Interviewer: The target is a YdhG-like domain-containing protein from Alphaproteobacteria: MADLPTETLAVVQELSALIRAAHPGLVEGIKWNAPSFALDGTDLVTLGLQRDGTARLVLHRGAKAKDNSDFRFDDPDGLADWPAPDRGVVVIKNSTEMAAKAEPLVAMVRRWVGA

The starting minibinder is: MSEEEIERLIEEAAEYQRRKHERFKREAAEKGEPSEEFQLFLDLAGGSDDGMEDWFYLEAKLFVRYLLAKENQ

This is the structural model for those sequences.
């Protein structure tokens, strides 16, 4: 992969707008070389890039280890892959997929950050 | 900002991430397992730690361009 797919920047911009719409208290900064959105000083949503050049949105509870033995978060629409109970990865391949997933994705981010 | 300045920012951001990745790998080797911070770094970077050289540049390009576009809107 030599260059970014042309839609990836637009998708990331739409994801950023979606995250900001989820909760007025979210503050965007740069962490891990990427846009990261924090509530009350804790990073909860961070954008990324897939190896194939498409956009990633990562739900997490920061870099420090946390006890997640009782942690539960429902993903009934299967929007994310969950490498850990409290770490979810959403991939958006293009603008068509962004449009198709926008409503359930904003609902999921609201539940994640505002529970 | 000129295209030359933008390219320098992209290269610097990519190099910062490459050095961080090398530090995480050294620490994991010394400890015998990746730290939680390294695991998050990899999940943000799209998985495994092989083939990442070109990816660091592309990641930096995406997010430098994202930030510049945001400042102009």
């Amino acid at each position: 992969m030599a260059d970014l797919p042309t839609e990836t920047l637009a998708v990331v911009q739409e994801l950023s707008a979606l995250i900001r719409a989820a909760h007025p208290g979210l503050v965007e900064g740069i962490k891990w070389n990427a846009p990261s959105f924090a509530l009350d000083g804790t990073d909860l949503v961070t954008l990324g890039l897939q190896r194939d050049g498409t956009a990633r949105l990562v739900l997490h509870r920061g870099a420090k280890a946390k006890d997640n033995s009782d942690f539960r978060f429902d993903d009934p629409d299967g929007l994310a892959d969950w490498p850990a109970p409290d770490r979810g990865v959403v991939v958006i391949k293009n603008s068509t997929e962004m449009a198709a997933k926008a409503e359930p994705l904003v609902a999921m981010v609201r539940r994640w950050v505002g529970a | 900002m000129s295209e030359e300045e933008i390219e320098r920012l992209i290269e610097e951001a990519a190099e910062y991430q490459r050095r961080k990745h090398e530090r995480f790998k050294r620490e994991a080797a010394e400890k015998g397992e990746p730290s939680e911070e390294f695991q998050l770094f990899l999940d943000l970077a799209g998985g495994s730690d092989d083939g990442m050289e070109d990816w660091f540049y592309l990641e930096a390009k995406l997010f430098v361009r994202y930030l510049l576009a945001k400042e102009n809107q």

Where do they meet?

Designer: The binder's third helix lies against a largely hydrophobic target patch including Leu9, Val12, Pro35 and Leu49. Its second helix covers the target's Trp32 and reaches Arg87, while its first touches Asn33. All structures and binding changes here are computed, with nothing measured experimentally.

Interviewer: What does the binder mutation Asp43Ser do?

Designer: It is predicted to be harmless. The second helix gives up a salt bridge to the target's Arg87 but keeps a backbone hydrogen bond to Arg56, so that bridge seems dispensable.

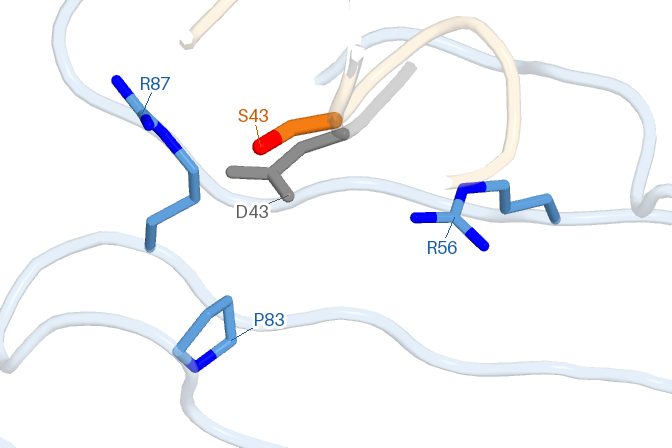
Asp43Ser near target Arg56 and Arg87, with the old side chain gray, the new one orange and target residues blue. Each close-up shows one of several predicted models, with close polar atoms joined by dashes; only those that persist from model to model count as bonds in the text.

Interviewer: And Asp43Lys?

Designer: That is a predicted loss. Lysine touches the target's Pro83 and also forfeits the bridge. Since serine is tolerated, the likely problem is positive charge near the target's arginines.

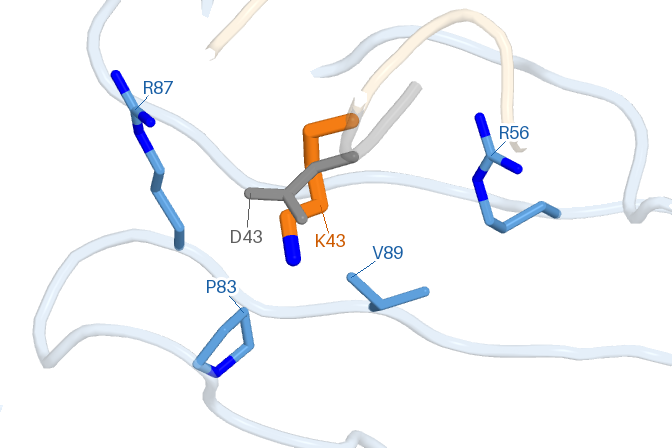
Asp43Lys with target Arg56, Pro83 and Arg87.

Interviewer: What about Tyr66Ile?

Designer: The predicted effect is negative. On the third helix, tyrosine spans the target's Leu9, Val12, Gln13 and Pro35 and hydrogen-bonds to Ser16 and Glu28. Isoleucine, shorter and lacking a hydroxyl, retains only Leu9 and Val12.

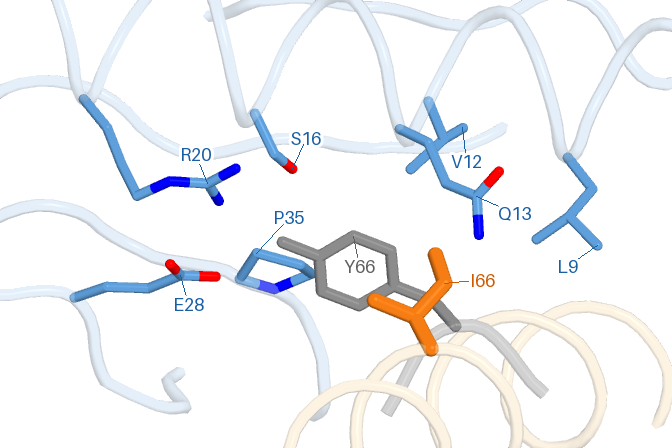
Tyr66Ile with target Leu9, Val12, Ser16 and Glu28.

Interviewer: How does Lys70Arg fare?

Designer: No real change is predicted. Near the third helix's end, either residue forms a salt bridge with the target's Glu28, and either sits close to the like-charged Arg20.

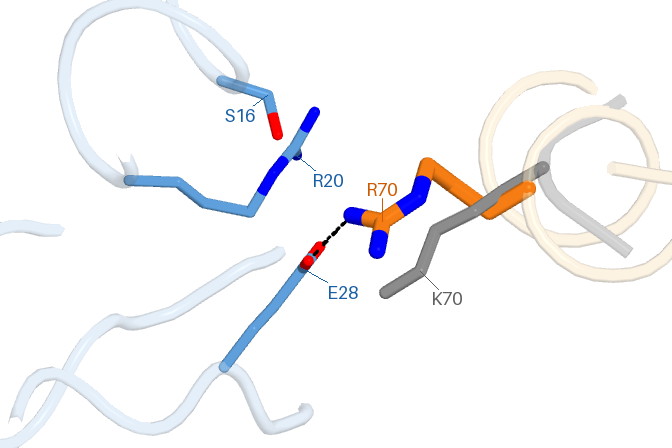
Lys70Arg with target Arg20 and Glu28.

Interviewer: And Leu40Ile?

Designer: The predicted effect is neutral. This second-helix position stays against the target's Trp32 and His60 while releasing Ala63 and Arg87. Neighboring binder residues pick up Trp32 contacts, perhaps compensating.

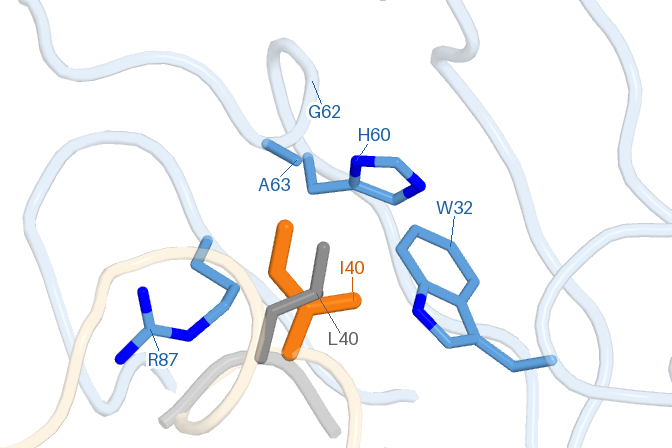
Leu40Ile with target Trp32, His60, Ala63 and Arg87.

Interviewer: What happens with Ala13His?

Designer: It is predicted to be harmless. The first-helix alanine already hydrogen-bonds to the target's Asn33 through its backbone, and histidine bonds to that same partner.

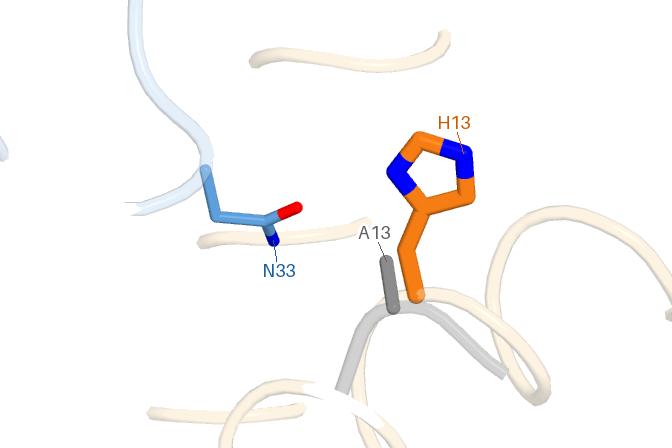
Ala13His with target Asn33.

Interviewer: What does Leu62Arg do?

Designer: It is predicted to destabilize the complex. Leucine nestles among the target's Leu4, Thr8, Leu9, Val12 and Leu49. Arginine lies against Gln50 and Arg51 instead, probably because that greasy pocket cannot accommodate a charge. The binder's Trp55 also loses its hold on Leu49.

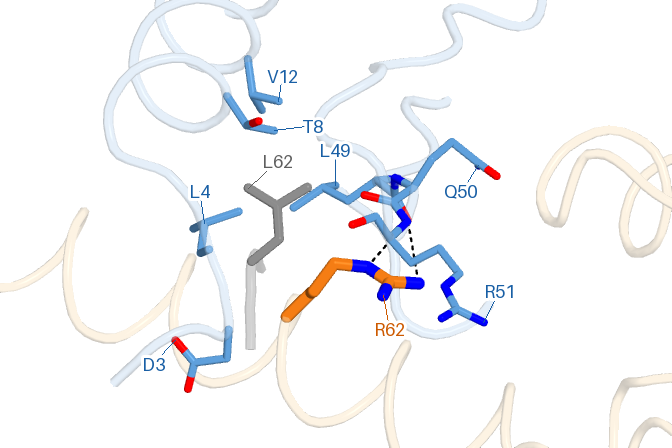
Leu62Arg with target Leu4, Val12, Leu49, Gln50 and Arg51.

Interviewer: And Ala69Gly?

Designer: Predicted binding stays about level. This third-helix alanine only grazes the target's Gln13, and glycine makes no lasting contact, so there seems little to lose.

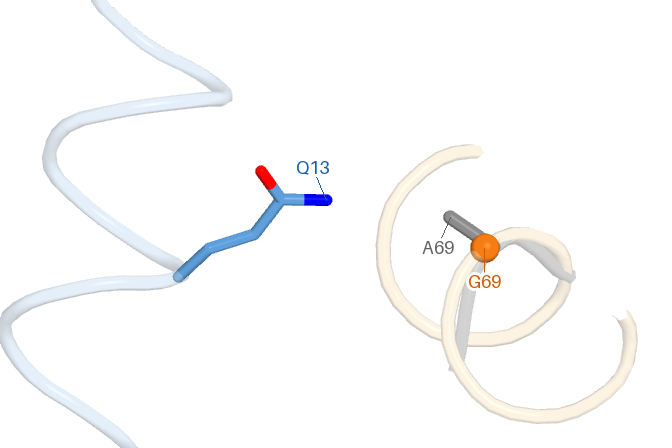
Ala69Gly with target Gln13.

Interviewer: What about Phe63Ala?

Designer: It is predicted to be harmless. The ring covers the target's Ala34, Pro35, Leu47 and Gly48, whereas alanine touches just Asn33. Small rearrangements elsewhere may compensate, but the contacts don't clearly explain the tolerance.

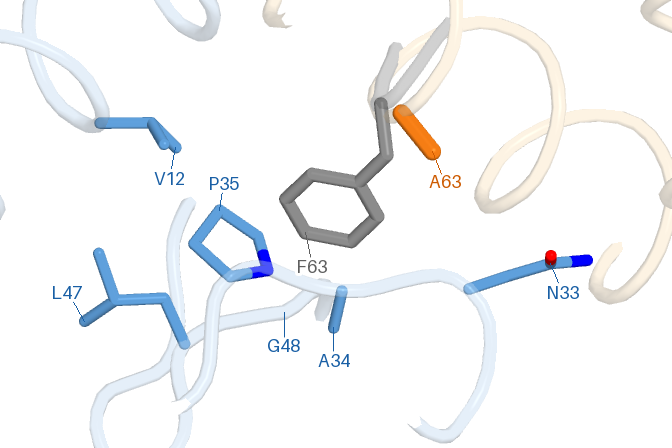
Phe63Ala with target Asn33, Ala34, Pro35, Leu47 and Gly48.

Interviewer: How does Tyr66Glu do?

Designer: The model gives a predicted loss. Glutamate keeps only the target's Pro35 and brings a negative charge near Glu28. Together with isoleucine, this suggests the site wants tyrosine's combination of broad packing and hydrogen bonding.

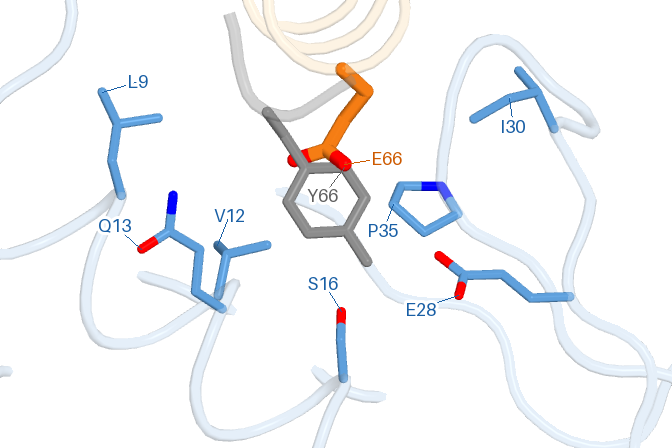
Tyr66Glu with target Ser16, Glu28 and Pro35.

Interviewer: And Leu62Lys?

Designer: That is a large predicted loss. Lysine still touches the target's Leu4 and Leu49 but abandons Thr8, Leu9 and Val12 for Gln50 and Arg51, and the binder's Trp55 again lets go of Leu49. Both positive residues seem unsuited to the pocket, though the contacts don't show why lysine fares worse.

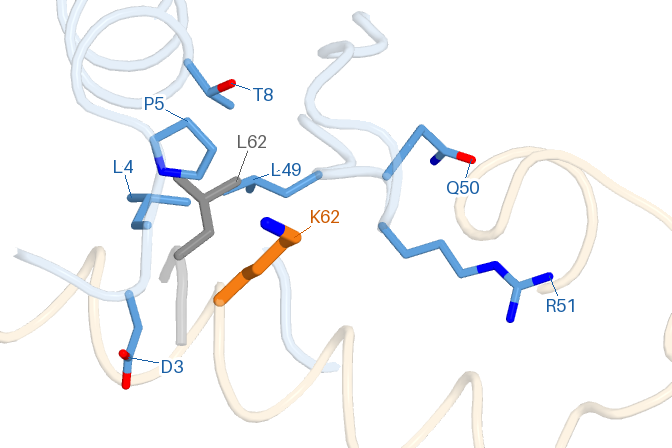
Leu62Lys with target Leu4, Thr8, Leu49, Gln50 and Arg51.

Interviewer: What does Ala60Val do?

Designer: It is predicted to be harmful. Alanine has no stable target contact, and valine merely brushes the target's Asn33, which explains little. Its branched side chain might suit the third helix less well.

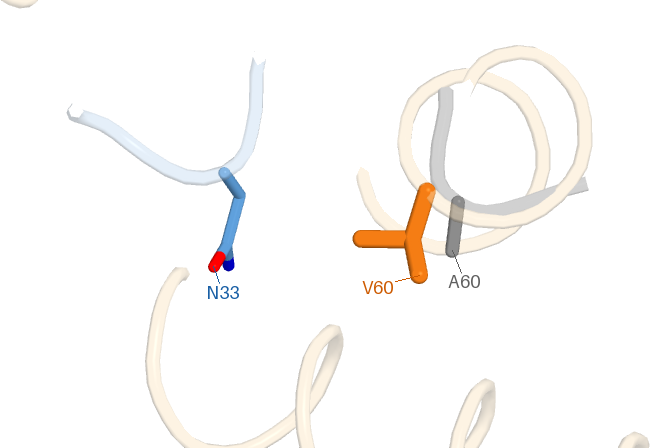
Ala60Val with target Asn33.

Interviewer: What about Leu44Met?

Designer: The predicted effect is neutral. On the second helix, methionine preserves leucine's packing against the target's Trp32, Thr46 and Val58 and adds His60. Either hydrophobic shape appears to fit.

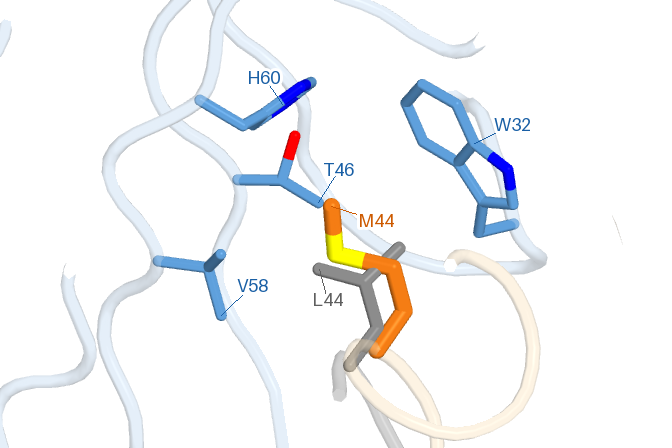
Leu44Met with target Trp32, Thr46, Val58 and His60.

Interviewer: And Ala69His?

Designer: No appreciable gain or loss is predicted. Histidine adds a hydrogen bond to the target's Gln13, but at the interface's edge such a bond may do little more than replace one to water.

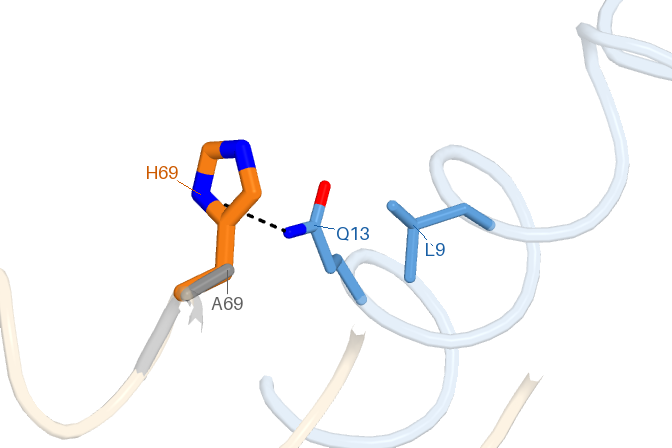
Ala69His with target Leu9 and Gln13.

Interviewer: How does Glu37Phe fare?

Designer: It is predicted to destabilize the complex. This second-helix position trades the target's Ala63 for Trp32, and the binder's Glu36 slips off Ala65. Pairing aromatic rings can be favorable, but here it may cost the fit against that target loop. None of the mutations so far is kept, so the starting design remains the current lead.

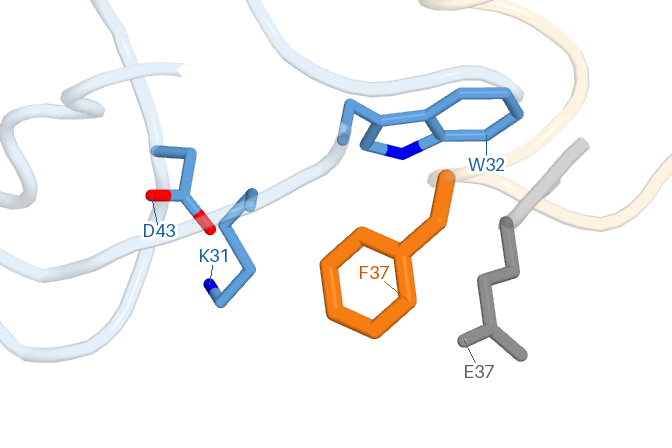
Glu37Phe with target Lys31 and Trp32, the old binder overlaid on the new pose.

Interviewer: What happens with Leu67Gln?

Designer: It brings a predicted gain and joins the current lead. Both side chains rest on the target's Ile30, so the contacts leave the gain unexplained. Possibly this third-helix position is partly exposed, and glutamine can pack while offering its amide to water.

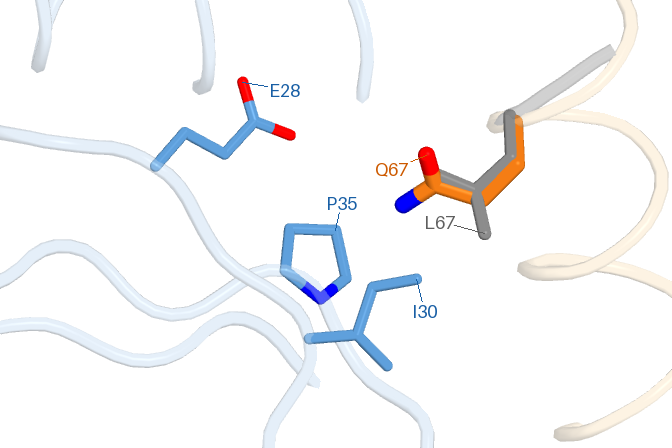
Leu67Gln with target Glu28, Ile30 and Pro35.

Interviewer: And Gln17Asn on that design?

Designer: The predicted effect is positive, and the current lead now carries both mutations. On the first helix, glutamine hydrogen-bonds to the backbone of the target's Trp32, while the shorter asparagine bonds to Asn33. The second helix shifts too: the binder's Glu37 gains a hydrogen bond to Trp32 and its Glu36 gains contacts with Lys64 and Arg87, though its Leu40 loses some packing. The benefit may come from that wider adjustment.

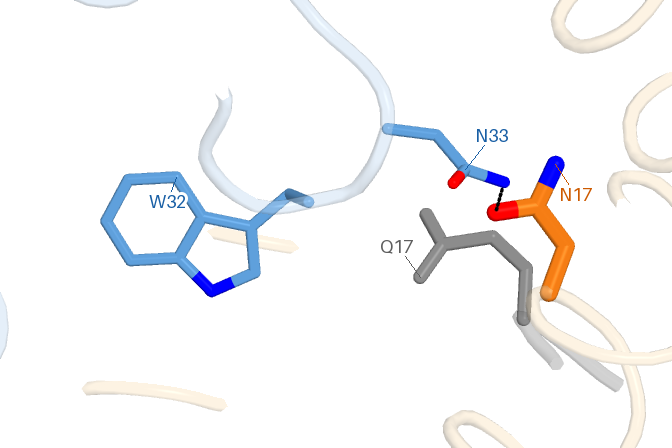
Gln17Asn with target Trp32 and Asn33.

Interviewer: What about Leu44Ile?

Designer: Against the current lead, it is predicted to be harmless but no help, so leucine stays. Isoleucine keeps the target's Trp32, Thr46 and Val58 while losing Gly48 and a backbone hydrogen bond with Leu49. The binder's Asn17 also switches from Asn33 to Trp32, suggesting its exact partner is not critical.

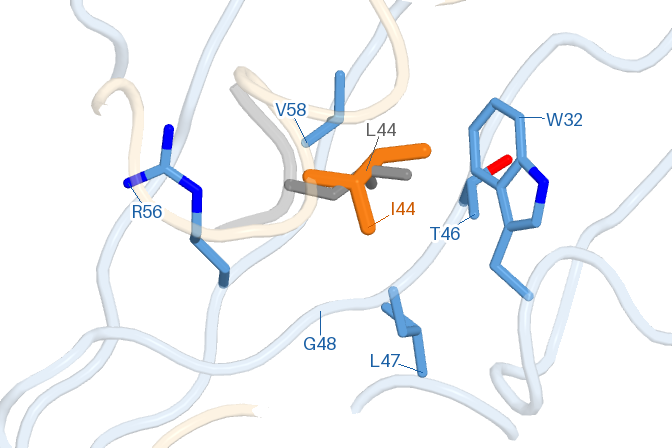
Leu44Ile with target Trp32, Thr46, Gly48 and Val58.

Interviewer: Which design comes out best overall?

Designer: The one with Leu67Gln+Gln17Asn, a large predicted gain over the start, with a confidently modelled interface. Its sequence is: MSEEEIERLIEEAAEYNRRKHERFKREAAEKGEPSEEFQLFLDLAGGSDDGMEDWFYLEAKLFVRYQLAKENQ

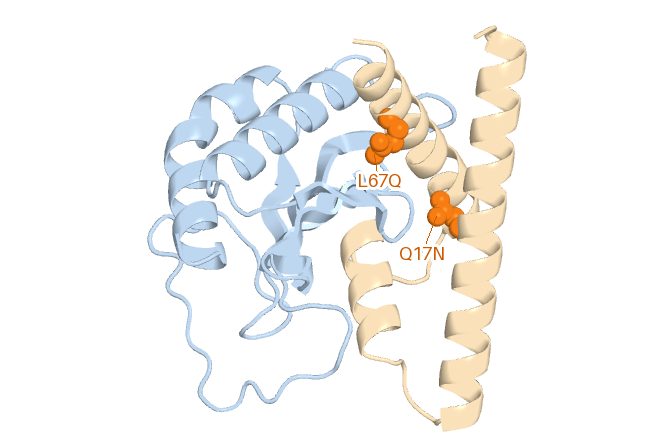
The final complex, with the target pale blue, the binder pale orange and the Leu67Gln+Gln17Asn side chains as orange spheres.

Interviewer: What does this target want from a binder?

Designer: The predictions favor two anchors on the binder's third helix: a hydrophobic Leu62 in the pocket around the target's Leu9, Val12 and Leu49, and Tyr66, packing broadly while hydrogen-bonding to Ser16 and Glu28. On the second helix, they favor medium-sized hydrophobic residues at 40 and 44 against the target's Trp32, with some freedom of shape.

They also prefer glutamine at binder position 67 beside the target's Ile30, and asparagine at 17 near Trp32 and Asn33. Lysine and arginine serve equally at binder position 70, and positions 13, 63 and 69 tolerate the substitutions tried.

They argue against positive charge at binder positions 62 and 43, isoleucine or glutamate at 66, phenylalanine at 37 and valine at 60. An extra contact alone does not reliably bring a predicted gain.